The target is a transcriptional regulator of the ArsR family, possibly a single domain of it, and the binder is a 66-residue minibinder. All structures and effects on binding here are computed estimates that no experiment has tested.

Target sequence: MVQFVHPARDDISLEGVLGALSDPMRLRIVKALLAEGDCLSCSAAAPCPEMAKSTLSNHFRVLRDAGLIQTTKKGVENRNTVREADINARFPGLLKAILKHAGE

Starting design: SEEDIQELVRELLQIWQRSVRRAAAASGAGDRRRIEARRIAALKALPRLIRMIYRERRRRARAARS

The binder lays two helices against the target. On the first, E11 meets target A97, K100 and H101, while I15 rests on target G93 and L94. The second runs from target E15, which pairs with binder R38, past target L18 and S22 to the target's C-terminus. Each new design is built on and compared with the template, the best design so far, initially this one.

What does I15H/R60H do? It is predicted to be very harmful. In the template, I15 covers target G93 and L94, and R60 forms a salt bridge with target E104. Histidine is more polar than isoleucine and mostly uncharged, so it may serve neither role, but the complex is too uncertain to show new contacts.

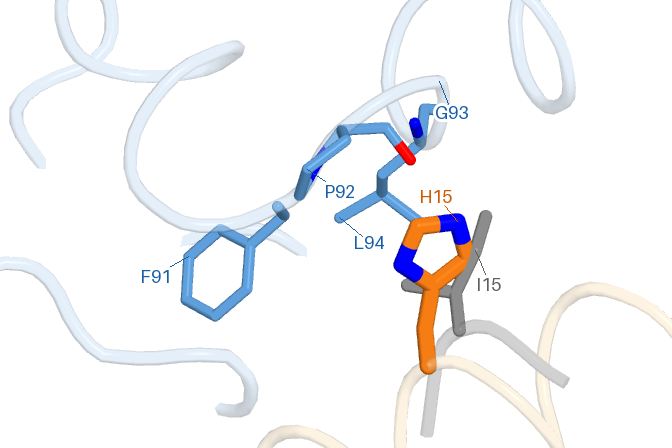
I15H beside target F91, P92, G93 and L94, with the old side chain gray, the new one orange and target residues blue. Only one of the repeated predictions is pictured each time, with dashes for its possible hydrogen bonds; the text follows the consensus of the predictions, so the two can differ.

How does L46G/Y54I fare? It scores far below the template. L46 lies against target L18, which glycine hardly reaches, and I54 loses the tyrosine's faint contact with target H101. Glycine also tends to destabilize helices, so the cost may lie partly in the binder's own fold.

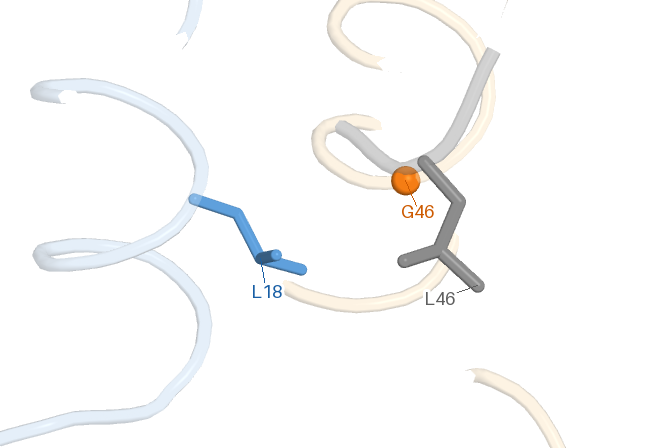
L46G next to target L18.

And L8M/Y54E? This pair is expected to reduce affinity sharply. L8 originally leans on target H101, while Y54 only grazes it. The design cannot be placed reliably on the target, so it is unclear whether the flexible methionine or the added negative charge matters more.

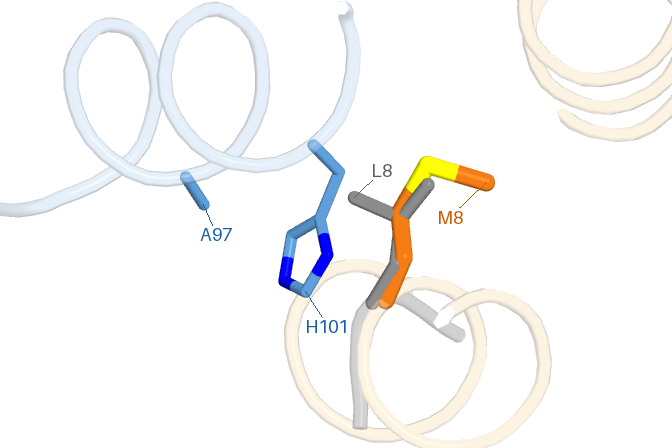
L8M with target A97 and H101.

What happens with E11G/R18Y/A42L/R48E? The predicted effect is strongly deleterious, and no dependable binding mode emerges. Glycine removes the side chain linking E11 to target A97, K100 and H101, and tyrosine replaces an arginine that hydrogen-bonds to the backbone of target P92. Leucine adds bulk against target L14 and E15, while the charge beside target S22 is reversed. Any of these could contribute.

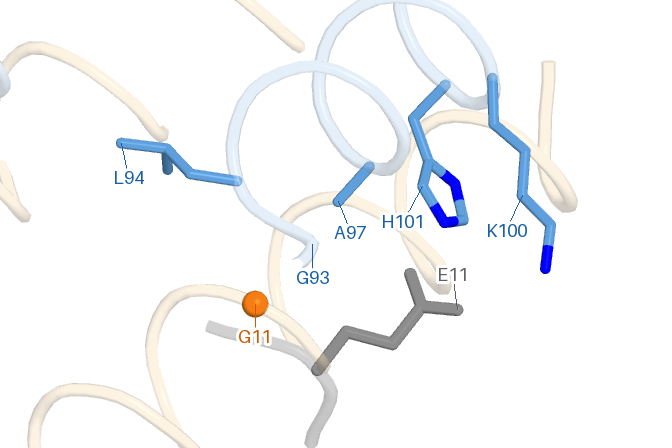
E11G, laid onto the earlier design's pose, near target A97, K100 and H101.

How does A42K/M52Q compare? It falls far below the template, with its placement unresolved. A42 fits against target L14 and E15, and M52 spans target S22, D23 and P24. Lysine might seem a natural partner for the target's glutamate, but it may need more room than is available, and glutamine makes the other contact more polar.

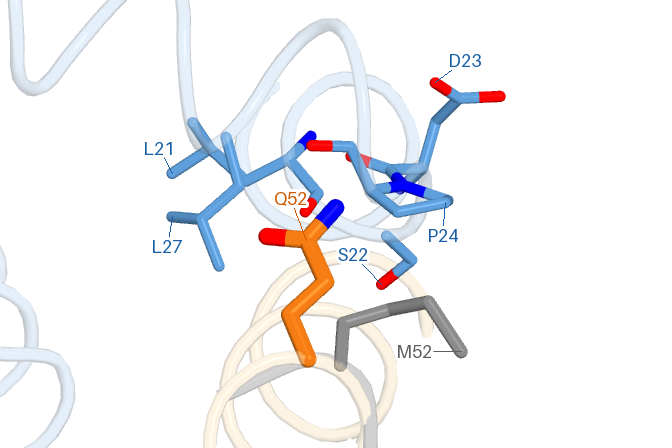
M52Q, laid onto the earlier design's pose, beside target S22, D23 and P24.

What comes of I53F/E56L? It is predicted to be harmful. F53 keeps the isoleucine's contacts with target I98, H101 and A102 and also reaches target L27. L56 gives up contact with target R28 and a salt bridge with target K31, resting on target P24 instead. The added nonpolar contact brings no net gain, though neither mutation can be blamed alone.

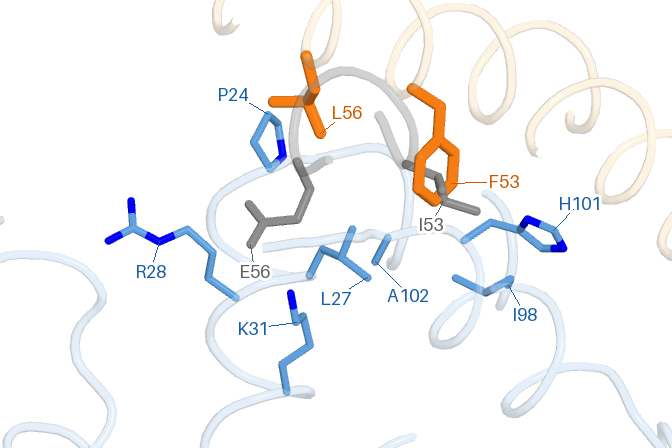
I53F/E56L among target P24, L27, R28, K31, I98 and H101.

What is the effect of E7K/R60Q? A large loss of affinity is expected. The salt bridges from E7 to target K100 and from R60 to target E104 both disappear, and the new side chains only brush the target. Binder E56 also loses its bridge to target K31. Putting lysine near the target's own lysine plausibly adds repulsion to these losses.

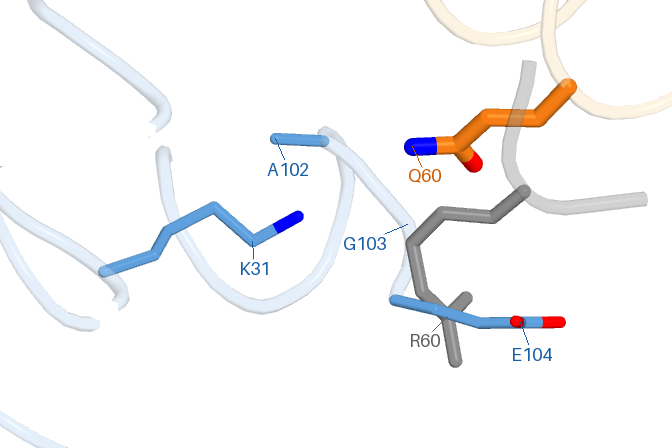
R60Q near target K31, A102, G103 and E104.

Where does E11N/R38H land? It scores far below the template and has no trustworthy modeled arrangement. E11 pairs with target K100 and hydrogen-bonds to target H101, while R38 pairs with target E15. Both replacements are shorter and largely uncharged, which probably weakens attachment on both helices at once.

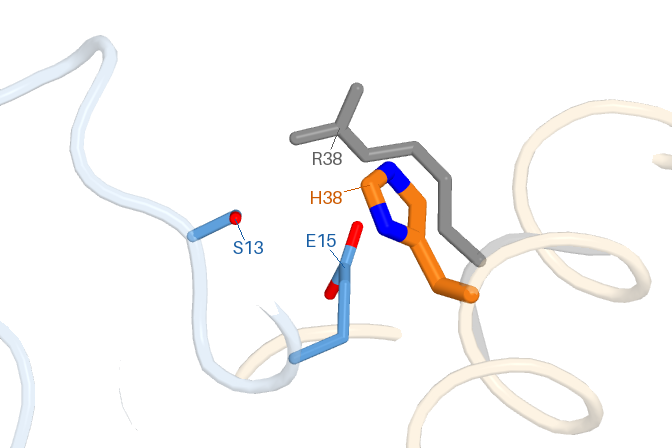
R38H with target S13 and E15.

What does Q14A/P47M bring? It is predicted to be helpful and becomes the template. Neither position makes lasting contact with the target, before or after. Alanine favors helices, and replacing a proline within the second helix restores a backbone hydrogen-bond donor, so the benefit may come through the binder's shape.

Elsewhere, binder D4 gains a backbone hydrogen bond to target H101, L49 reaches target I98, and E56 meets target P24. The bridge from E11 to target K100 and the close contact of L46 with target L18 are lost.

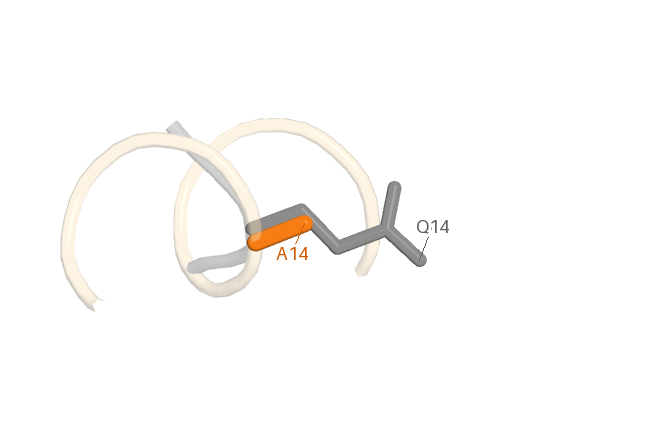
Q14A, with no target residue close enough to be drawn.

How does E7Y/A42I perform on this template? It is predicted to be strongly deleterious. Y7 loses the salt bridge to target K100 and scarcely meets target H101. I42 touches target L14 and E15 as alanine does, but binder W16 and A41 lose their hold on those residues, as though the larger side chain wedges the surfaces apart. Binder E11 also loses its hydrogen bond to target H101.

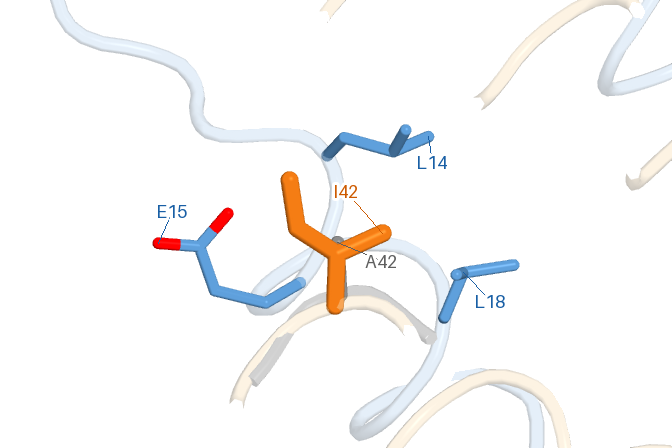
A42I against target L14, E15 and L18.

What about A42V/E56P? This design is expected to reduce affinity greatly. V42 retains alanine's contacts with target L14 and E15, while P56 loses the glutamate's contact with target P24. Proline may disrupt the second helix, and branched valine suits both a helix and a tight space less well than alanine.

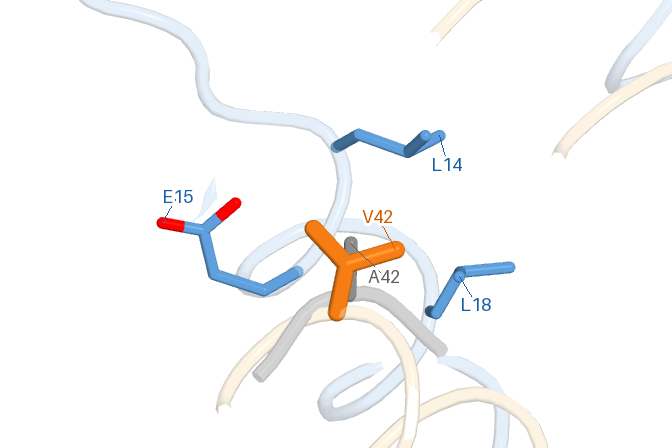
A42V against target L14, E15 and L18.

What follows from S19I/L46F/R48K/E56L? It scores far below the template. I19 settles onto target L14 and F91, which serine only skims, and K48 makes firmer contact with target S22. F46 remains marginal at target L18, and L56 keeps the contact with target P24. These contacts do not explain the drop.

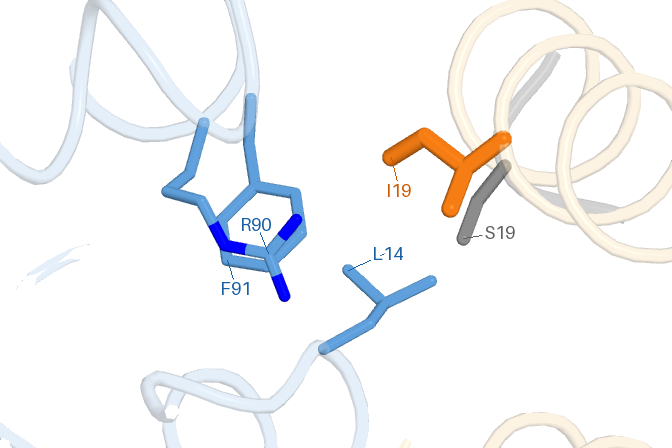
S19I near target L14, R90 and F91.

How is L49V/R57Q judged? It is expected to enhance affinity, and both mutations join the template. V49 keeps target S22 and I98 as neighbors, trades target L21 for L18, and loses a backbone hydrogen bond to target S22. Q57 preserves the arginine's hydrogen bond to the backbone of target H101.

Meanwhile, binder D4 engages target H101 more fully and E11 regains its bridge to target K100. The smaller valine may let the helices seat better, though glutamine could equally contribute by trimming the binder's abundant positive charge.

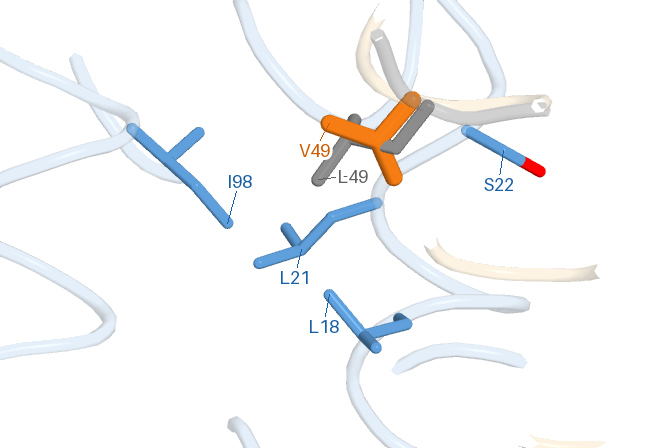
L49V among target L18, L21, S22 and I98.

What does E11T/I15Y change? It is predicted to be very harmful. T11 makes none of the glutamate's contacts with target A97, K100 and H101. Y15 leaves target G93, keeps target L94, spreads onto target L14 and F91, and hydrogen-bonds to the backbone of target P92. Binder D4 also lets go of target H101, so the tyrosine's wider reach apparently cannot make up for the losses there.

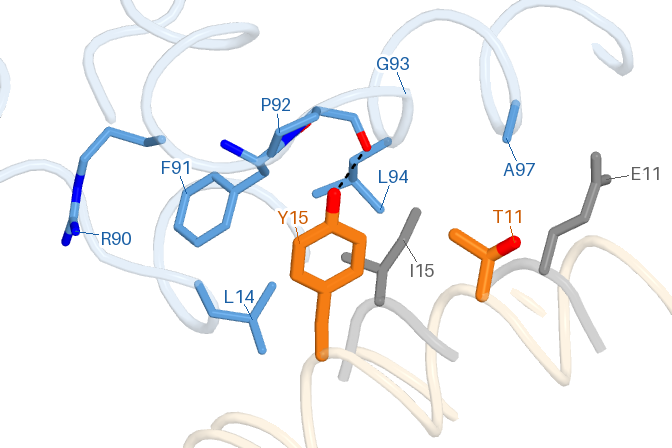
I15Y/E11T with target L14, F91, P92, G93, L94 and A97.

How does D4V/L12W/L46I/E56W turn out? It scores far below the template and binds in a different modeled pose. V4 loses the hydrogen bonds to target H101, and I46 and W56 have no persistent target contact. Where L12 lightly touches target L94, A97 and I98, W12 lies against target L18 and S22. The bulky ring may not fit the original arrangement.

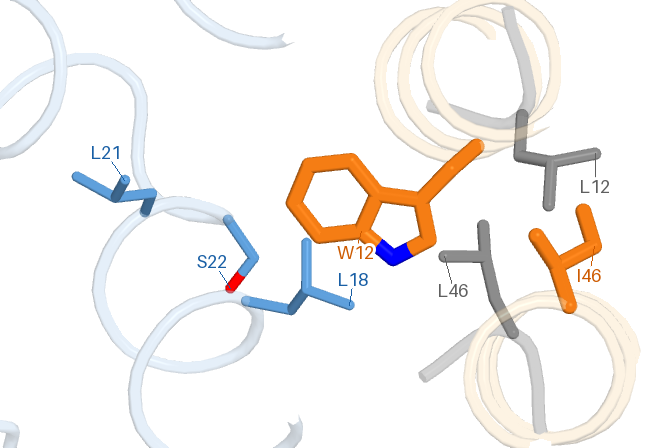
L12W/L46I near target L18, L21 and S22, with the old binder laid onto the new pose.

And what of E7L/A45N? It is predicted to be neutral, so the template stays. L7 gives up the salt bridge to target K100 but still rests on target H101. N45 keeps alanine's contact with target L18, adds target G19, and hydrogen-bonds to the backbone of target E15. Gains and losses may cancel, or both mutations may simply be tolerated.

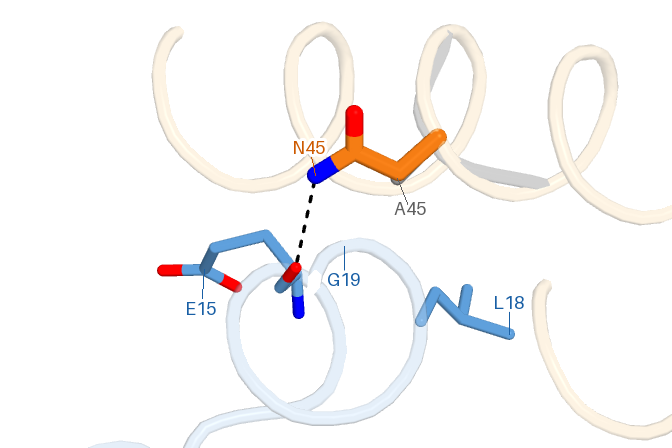
A45N beside target E15, L18 and G19.

What is the result of E7Q/I15L/A42Q/R60L? Affinity is expected to fall steeply. Q7 and L60 lose the salt bridges to target K100 and E104, while L15 retains the contacts with target G93 and L94. Q42 adds a hydrogen bond to target E15, yet binder W16 comes away from target L14. That also happens in the design containing A42I, again suggesting crowding.

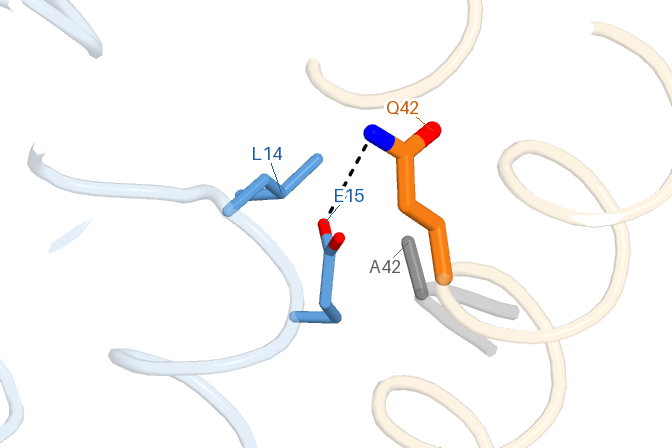
A42Q with target L14 and E15.

Where does W16H/S19V/Y54D/E56L stand? It is predicted to be beneficial and becomes the template. H16 stays against target L14, and V19 turns serine's glancing contact with target L14 and F91 into a close one. Position 54 remains clear of the target, L56 loosens on target P24, and binder I53 gains contact with target I98 and A102.

Valine may fill the nonpolar patch well, perhaps helped by a smaller neighbor at position 16. Since S19I and E56L both appear in poorer designs, the credit stays with the combination.

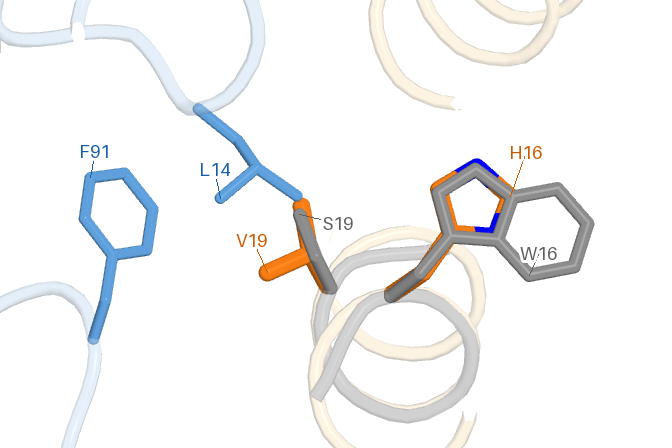
S19V/W16H against target L14 and F91.

What does E11A/R22N do? It is predicted to be strongly deleterious, leaving the binder's position uncertain. Asparagine removes a positive charge near target R90, which should ease repulsion. Alanine, however, cannot reproduce the hydrogen bond from E11 to target H101. That loss is the likelier cause, as every design replacing E11 scores far lower.

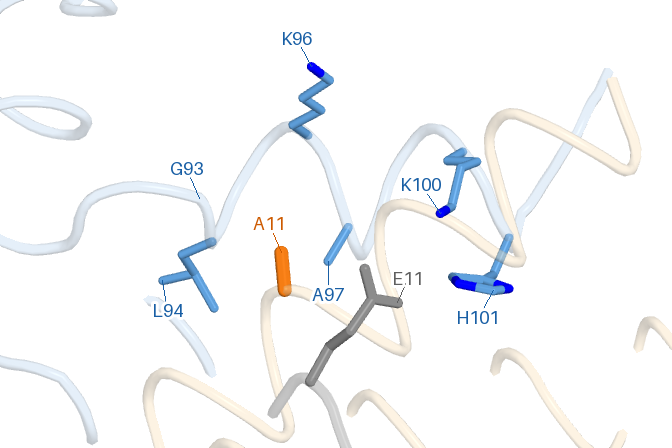
E11A, laid onto the earlier design's pose, near target A97, K100 and H101.

The best design overall carries Q14A/W16H/S19V/P47M/L49V/Y54D/E56L/R57Q. It scores far above the start and has a confidently predicted interface.

Final design: SEEDIQELVRELLAIHQRVVRRAAAASGAGDRRRIEARRIAALKALMRVIRMIDRLQRRRARAARS

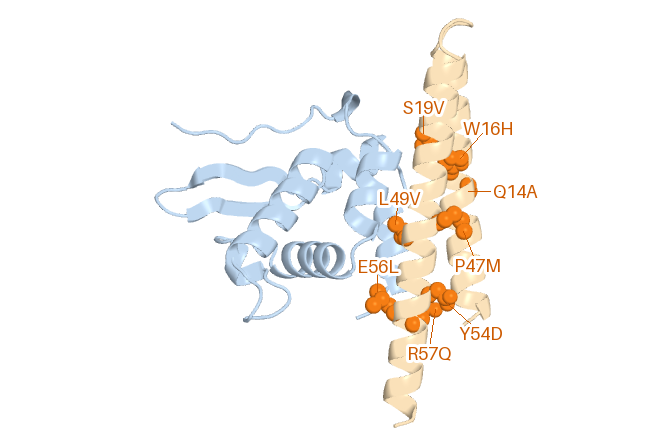
The final complex, with the target pale blue, the binder pale orange and side chains that differ from the start as orange spheres.

What does this target want from a binder? The predictions favor a cluster around target H101: hydrogen bonds from binder D4, E11 and Q57, with E7, L8 and I53 alongside. Glutamate at position 11 looks especially important, probably for its reach and hydrogen bonding, since its salt bridge comes and goes among the better designs. E7 pairs with target K100, although one design with leucine there holds level.

The target's nonpolar surface is best matched by modest side chains: binder I15 on target L94, V19 on target L14 and F91, V49 on target L18 and I98, and M52 by target P24. Binder R38 supplies a positive partner for target E15. Beside it, the predictions favor alanine at position 42, where every larger residue comes with a much lower score.

They also favor keeping L46 and R60 and leaving proline and glycine out of the contacting helices. Replacing E11, enlarging A42 and putting tryptophan at position 12 are best avoided, and extra contacts alone do not signal a better design. Because every design changes several residues together, these preferences for individual positions remain inferences.